# A nanobody against the lactose-specific EIIA component

The target is the PTS system lactose-specific EIIA component from Bacilli: MTMTTDEISFALISKAGTAFSMMIEALGDAREKDFEKAEEKKQEAEALMNEAHNLQTSLIVNEVNGDDNQINALLIHAQDTLMNTILMSTIVDEFLNLYKAGE

The starting binder is this nanobody (VHH): QWQLVESGGGLVQAGGSLRLSCTASGFTIGDYNVGWYRQTAGNEREWVAFIEPGGFTLYADSVKGRFTISRDNAKNTVYLQMNSLKPEDTAVYYCAANDGDDPEDIHWGQGTPVTVSS

Modelled complex:
Amino acid sequence: MTMTTDEISFALISKAGTAFSMMIEALGDAREKDFEKAEEKKQEAEALMNEAHNLQTSLIVNEVNGDDNQINALLIHAQDTLMNTILMSTIVDEFLNLYKAGE
Amino acid sequence: QWQLVESGGGLVQAGGSLRLSCTASGFTIGDYNVGWYRQTAGNEREWVAFIEPGGFTLYADSVKGRFTISRDNAKNTVYLQMNSLKPEDTAVYYCAANDGDDPEDIHWGQGTPVTVSS
Repeated sequence: MTMTTDEISFALISKAGTAFSMMIEALGDAREKDFEKAEEKKQEAEALMNEAHNLQTSLIVNEVNGDDNQINALLIHAQDTLMNTILMSTIVDEFLNLYKAGE
Repeated sequence: QWQLVESGGGLVQAGGSLRLSCTASGFTIGDYNVGWYRQTAGNEREWVAFIEPGGFTLYADSVKGRFTISRDNAKNTVYLQMNSLKPEDTAVYYCAANDGDDPEDIHWGQGTPVTVSS
């Protein structure tokens, strides 16, 4: 079944937001020197980010195929959530390296 | 098993109010993003309202100022308070949550019909 833009936006917000939260938890684990747990949560977050990226790709494909994608608050929130999560992933990688170096 | 059950639909006169409920079982609804959608025959589902675990809410332009989404975590329930109802609000209303584990990812309730008469 083909998802509508609203449904894709909803799923994207949920997956990217969950990945963001897992990355915050990973920082907490690393701050307490549990680097194995931190890395495990980071990998789980990356899997959700890949799924969110696939949903974002579906929005791009629909636009290219001439589908009428109306911009609404849900779509805008989906885009900002995804971008924030992508940025957070990079920041978390740097903080994990920082915490490991301070052992 | 994860389930969502909508209730509260019915027949109401224009200008009236209804409160829809979406009760979750098998998971804690307050941990997930929840949306309300509506659908008329022959059309795609239309997004209506959205709430995040932290309480942030969004509304479609067509319902902003008239509809309010809220959550009661003690009852594991999300509500849609619909005020100043118009005949154009006539639809089957669905709640949805994303469980994150499924390829299709959105769990839907069975829907509750709302009819607004003039």

The site is mostly helical, taking in target residues D6, E7, F10, S14 and their neighbors, along with a patch around A73 and H77. Numbering runs sequentially along each chain and follows no antibody scheme. Nothing here is measured: all structures and effects on binding are computed. Each mutant is built on, and compared with, the best design so far, called the template.

## CDR1 and CDR3 along the S14 helix

I only have budget for mutants that improve binding. Does N33->D/D101->R/D105->W qualify?

It qualifies; predicted binding goes up. Binder D33 keeps the asparagine's hydrogen bond to target S14 and adds packing there. R101 and W105 replace aspartates that had no stable partner, reaching target T18 and L55, respectively. The added contact may explain the gain, though no single replacement can claim it. This becomes the template.

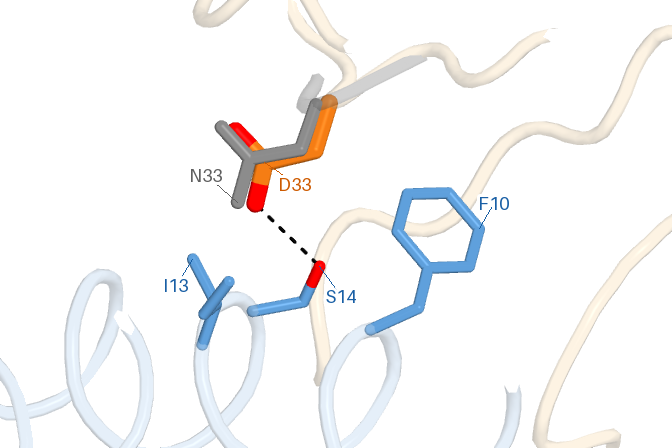
N33->D beside target F10, I13 and S14, with the old side chain gray, the new one orange and target residues blue. Only one of the repeated predictions is pictured each time, with dashes for its possible hydrogen bonds; the text counts only contacts that most of the models share.

Does A97->G/D99->G/R101->L impair binding to the target?

No; modelled binding is left about intact. Binder position 99 loses its backbone hydrogen bond to target T18, while L101 keeps contact with T18 and adds target L48, perhaps compensating. Position 97 only grazes target F10 either way. The template stays.

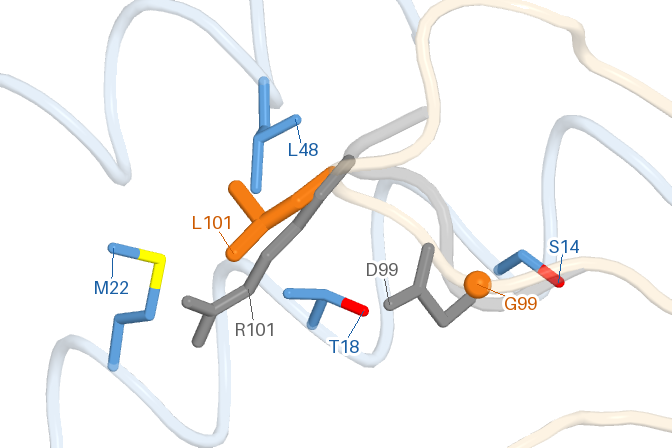
R101->L and D99->G with target S14, T18, M22 and L48.

Could N98->A/D99->N weaken the interaction?

Unlikely; it is predicted to strengthen it. Both positions give up backbone hydrogen bonds, but A98 still rests on target F10 and the loop changes partners. The backbone of binder G100 now bonds to target T18 instead of K15, and binder R101 forms a salt bridge with target E25, despite the like charge of target K41 nearby. The loop may simply sit better this way. Both replacements carry forward.

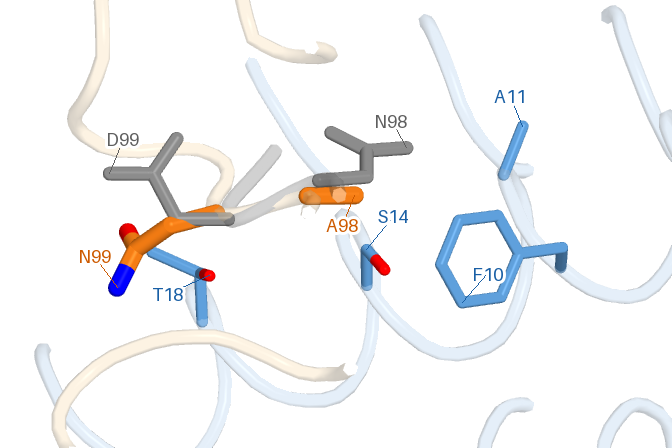
N98->A and D99->N with target F10, A11, S14 and T18.

Does G30->S/P103->K/W105->G earn a place in a budget reserved for better binders?

It does; computed binding rises. Binder positions 30 and 103 have no lasting target contact before or after. W105, which in this template lies against target A11 and K15, gives way to a glycine without a stable partner. The contacts do not explain the gain. All three replacements enter the template.

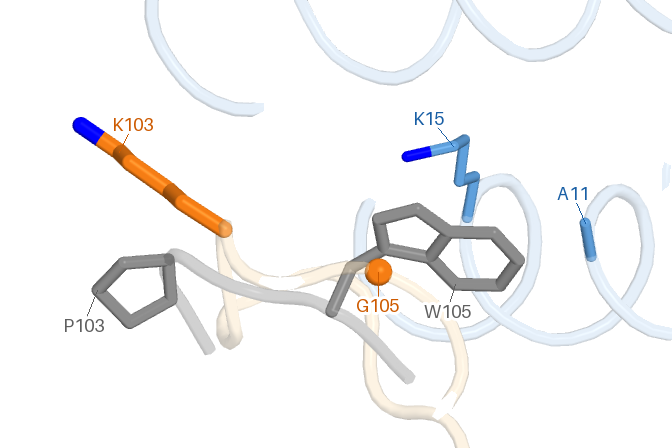
W105->G and P103->K with target A11 and K15.

## CDR2 and CDR3 around F10 and H77

Does L58->E/Y59->T/I106->N impair binding?

Yes, predicted binding is severely impaired. Binder L58 covers target A73 and H77, whereas glutamate keeps only A73, plausibly a poor neighbor for a charge. T59 still brushes A73, and N106 puts a polar group against target F10. Although CDR3 gains backbone bonds to target S14, binder D33 and Y37 lose their hydrogen bonds to target S14 and D6.

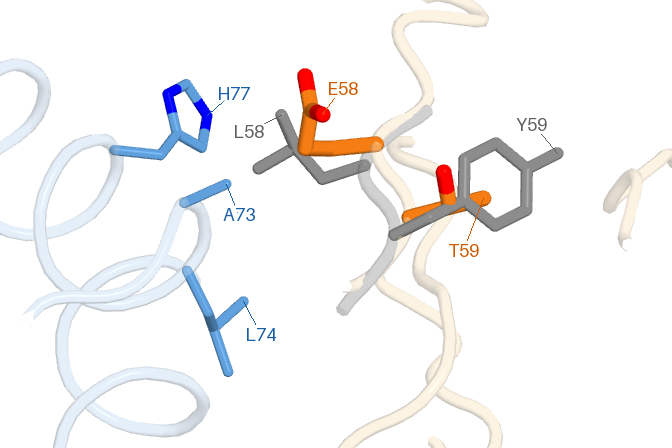
L58->E and Y59->T with target A73, L74 and H77.

Could F50->Q/A98->G/G100->P weaken the interaction?

Yes, it is expected to. Binder F50 spans target F10, I13, L74 and H77, a largely nonpolar surface, and glutamine retains only F10. G98 trades F10 packing for a backbone bond to target S14, while binder D33 loses its own bond there. P100 touches target K15, T18 and L48 and moves its backbone bond from T18 to K15. The new contacts apparently fail to cover the losses.

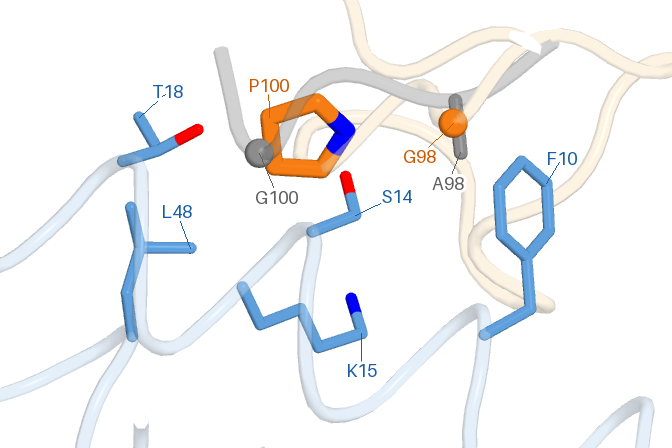
G100->P and A98->G with target F10, S14, K15, T18 and L48.

If I can pay only for improvements, does F50->L/L58->V qualify?

It doesn't; predicted binding is flat. Binder L50 keeps target F10, I13 and L74 while losing H77, and V58 retains both A73 and H77. Smaller side chains seem acceptable here when they remain hydrophobic. The template is unchanged.

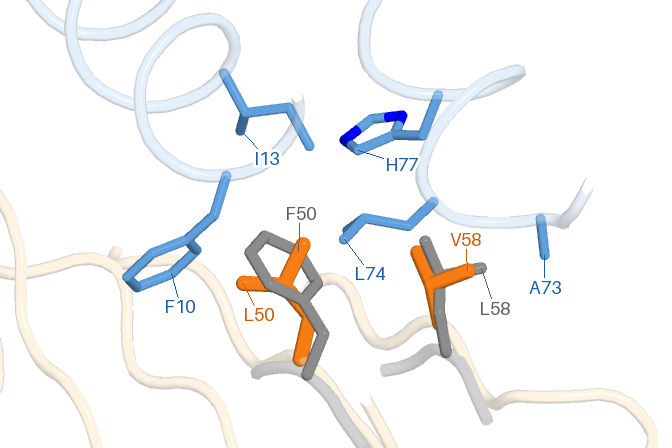
F50->L and L58->V with target F10, I13, A73, L74 and H77.

Does A96->V/N99->G impair binding?

Yes, modelled binding suffers. Binder V96 meets target F10 as alanine did, and position 99 remains marginal, but binder D33 loses its hydrogen bond to target S14. Extra bulk beside F10 or a more flexible loop could be responsible.

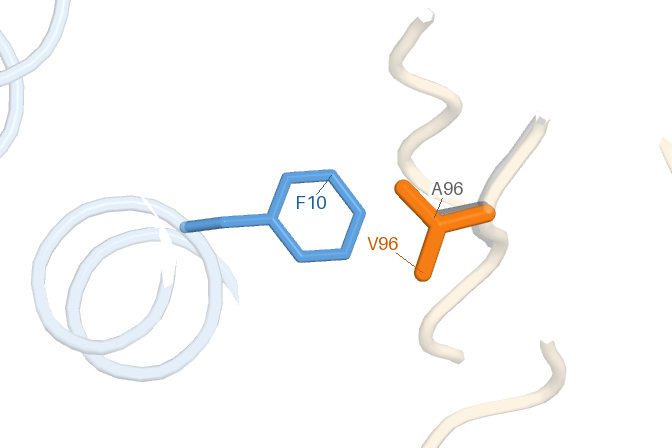
A96->V with target F10.

## The loops facing S14, T18 and M22

Could D33->N/N99->T/R101->W weaken the interaction?

Unlikely; it is predicted to stay similar. Binder N33 preserves the bond to target S14, suggesting that a charge is unnecessary there. W101 gives up the salt bridge to target E25 but lies against T18 and M22. New hydrogen bonds, from T99 to target T18 and between the backbones of binder G100 and target S14, may offset that loss. The template stays.

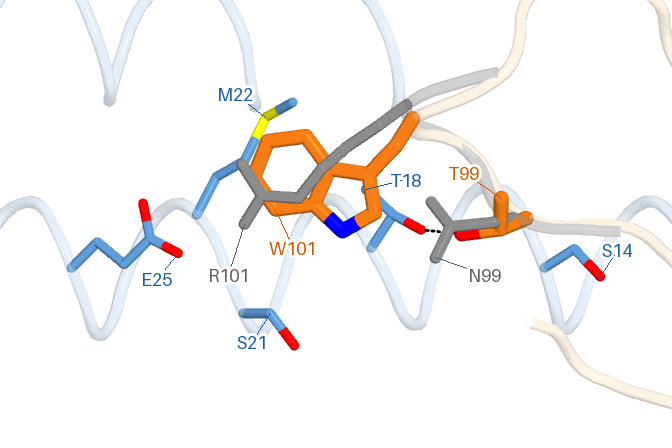
R101->W and N99->T with target S14, T18, M22 and E25.

With funds only for stronger binders, is F56->K/N99->G/R101->K worth making?

It isn't; computed binding goes down. Binder K56 keeps contact with target H77 and adds a hydrogen bond, and the G99 backbone bonds to target S14. K101 still touches target M22 but pairs with the target's E44 instead of E25. These reasonable-looking contacts leave the decline unexplained.

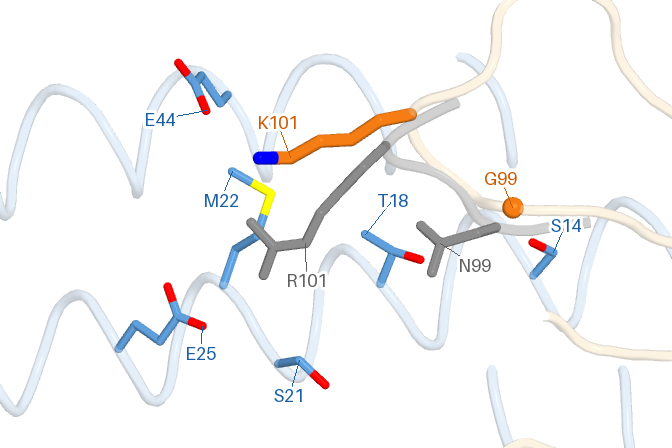
R101->K and N99->G with target S14, M22, E25 and E44.

Does D33->L/G100->L impair binding?

Yes, and the predicted loss is large. Binder L33 touches target F10, I13 and S14, but its side chain cannot hydrogen-bond. L100 contacts target T18 without glycine's backbone bond, and binder R101 leaves target M22. A side chain at 100 may push the loop out of place, although L33 could share the blame.

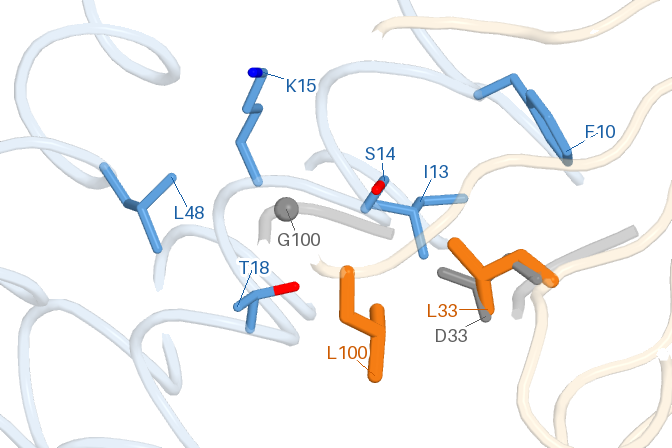
G100->L and D33->L with target F10, I13, S14 and T18.

Could A98->S/G100->A/R101->K weaken the interaction?

Yes, weaker binding is expected. Binder S98 adds hydrogen bonds to target S14, and A100 meets target K15, T18 and L48. However, the backbone bond to T18 and the salt bridge to target E25 both disappear, and they may be worth more than the additions.

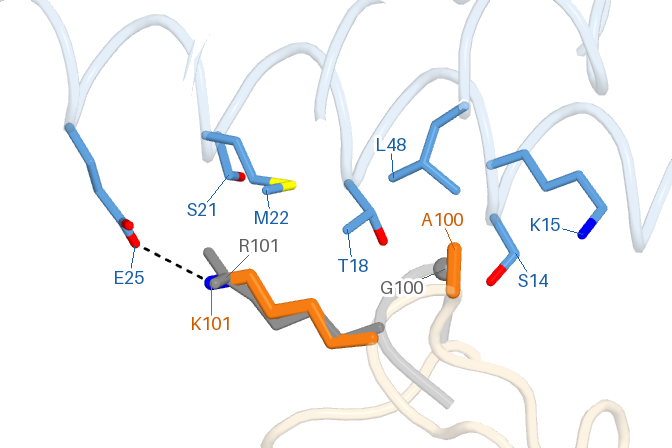
G100->A and R101->K with target K15, T18, M22, E25 and L48.

## CDR1, CDR2 and CDR3 across the site

My budget covers only gains in binding. Does V34->E/G35->W/N99->H qualify?

It doesn't; predicted binding falls steeply. Binder E34 has no stable target contact, and H99 only skims target S14 and T18. W35 presses on target F10, which glycine scarcely reached, while binder D33 loses F10 and binder Y37 loses target D6. Tryptophan may crowd the interface, and a charge at 34, which usually points into the nanobody core, may disturb the fold.

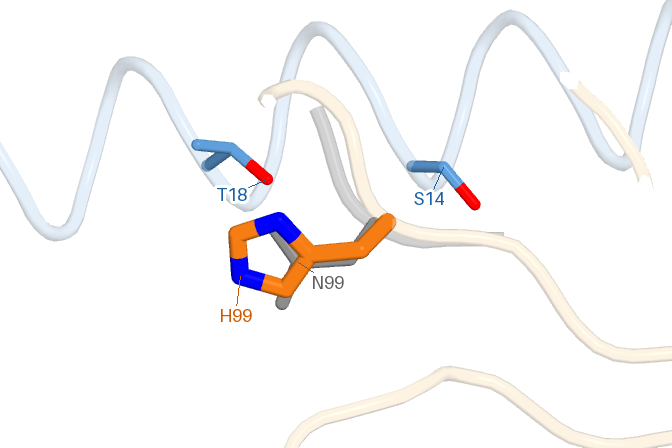
N99->H with target S14 and T18.

Does E52->Q/G100->Q/R101->L impair binding?

Yes, computed binding is badly impaired. Binder Q52 keeps the hydrogen bond to target H77, so suspicion falls on CDR3. Q100 exchanges the backbone bond to target T18 for packing against T18 and L48, and L101 loses arginine's hold on target M22 and E25. Binder D33 also loses its bond to target S14, and binder A96 its contact with F10.

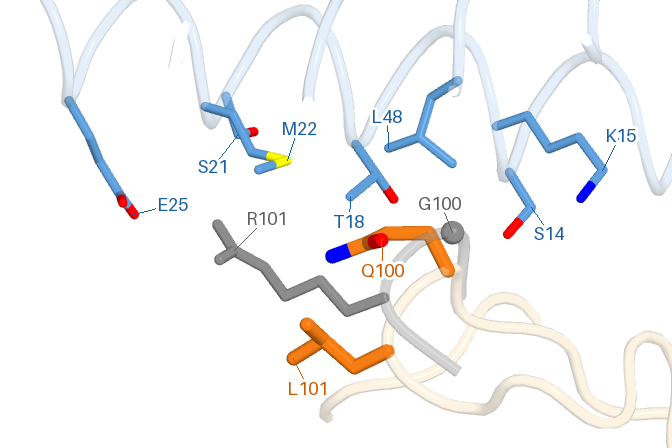
G100->Q and R101->L with target T18, M22, E25 and L48.

Could V34->A/A98->F/G100->Q weaken the interaction?

Yes, it is predicted to weaken it greatly. Binder position 34 stays peripheral, F98 spreads over target F10, A11, S14 and K15, and Q100 reaches K15, T18 and L48. Yet the backbone bond to T18 goes, binder A96 leaves F10, and binder D33 switches to the backbone of S14. The added bulk probably displaces well-fitted contacts.

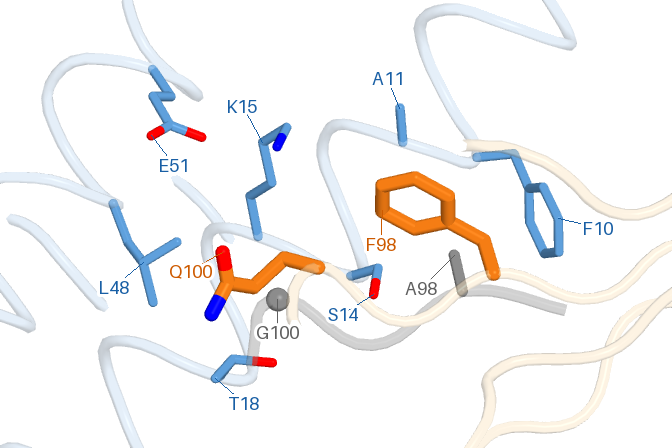
G100->Q and A98->F with target F10, A11, S14, K15, T18 and L48.

Does D33->W/F56->S/A97->F qualify if I fund only better binding?

It doesn't; modelled binding is about level. Binder W33 sacrifices the hydrogen bond to target S14 but covers F10, I13, S14, G17 and T18. S56 lets go of target H77, and F97, like alanine, hardly reaches F10. Broad packing at 33 may balance the losses. The template stays.

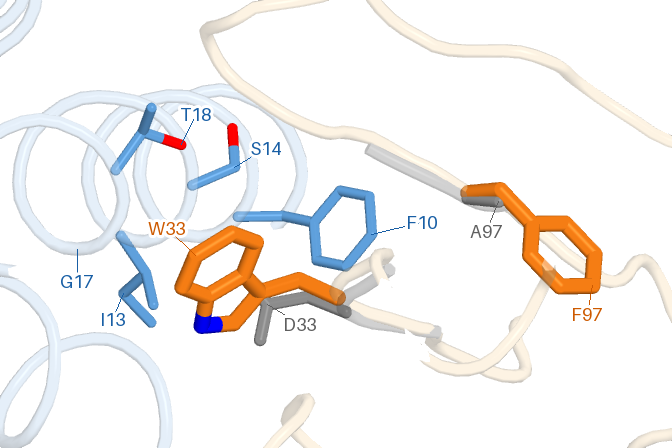
D33->W and A97->F with target F10, I13, S14, G17 and T18.

## The whole interface

The best design carries G30->S/N33->D/N98->A/D99->N/D101->R/P103->K/D105->G and is predicted to bind far better than the start, with a confidently modelled interface.

Its sequence is: QWQLVESGGGLVQAGGSLRLSCTASGFTISDYDVGWYRQTAGNEREWVAFIEPGGFTLYADSVKGRFTISRDNAKNTVYLQMNSLKPEDTAVYYCAAANGRDKEGIHWGQGTPVTVSS

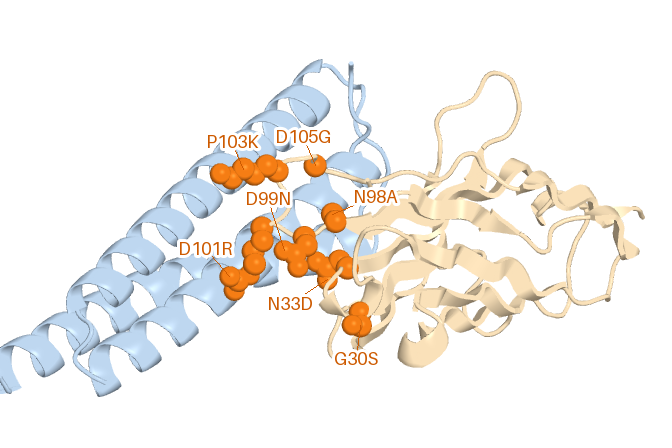
The final complex, with the target pale blue, the binder pale orange and side chains that differ from the start as orange spheres.

The predictions favor a binder that surrounds target F10 without crowding it, using small residues at 35, 96 and 98, together with I106. Hydrophobic side chains at binder 50 and 58 suit the surface formed by target I13, A73, L74 and H77, while binder E52 hydrogen-bonds to H77. Framework residues Y37, R45, W47 and W108 engage target D6 and E7, although no mutant tests them.

Further along the helix, the predictions favor aspartate or asparagine at binder 33 to bond with target S14, though tryptophan is tolerated in one combination. They favor glycine at 100, with its backbone bonded to target T18. Arginine at 101 suits target M22 and E25, but a mutant with tryptophan there does about as well.

The changes to avoid, all inferred from combined replacements, are polar residues at 50 and 58, charge at 34, bulk at 35 or 98, and any side chain at 100. Extra contact is a poor guide by itself, since several mutants touch more of the target and are still predicted to bind less well.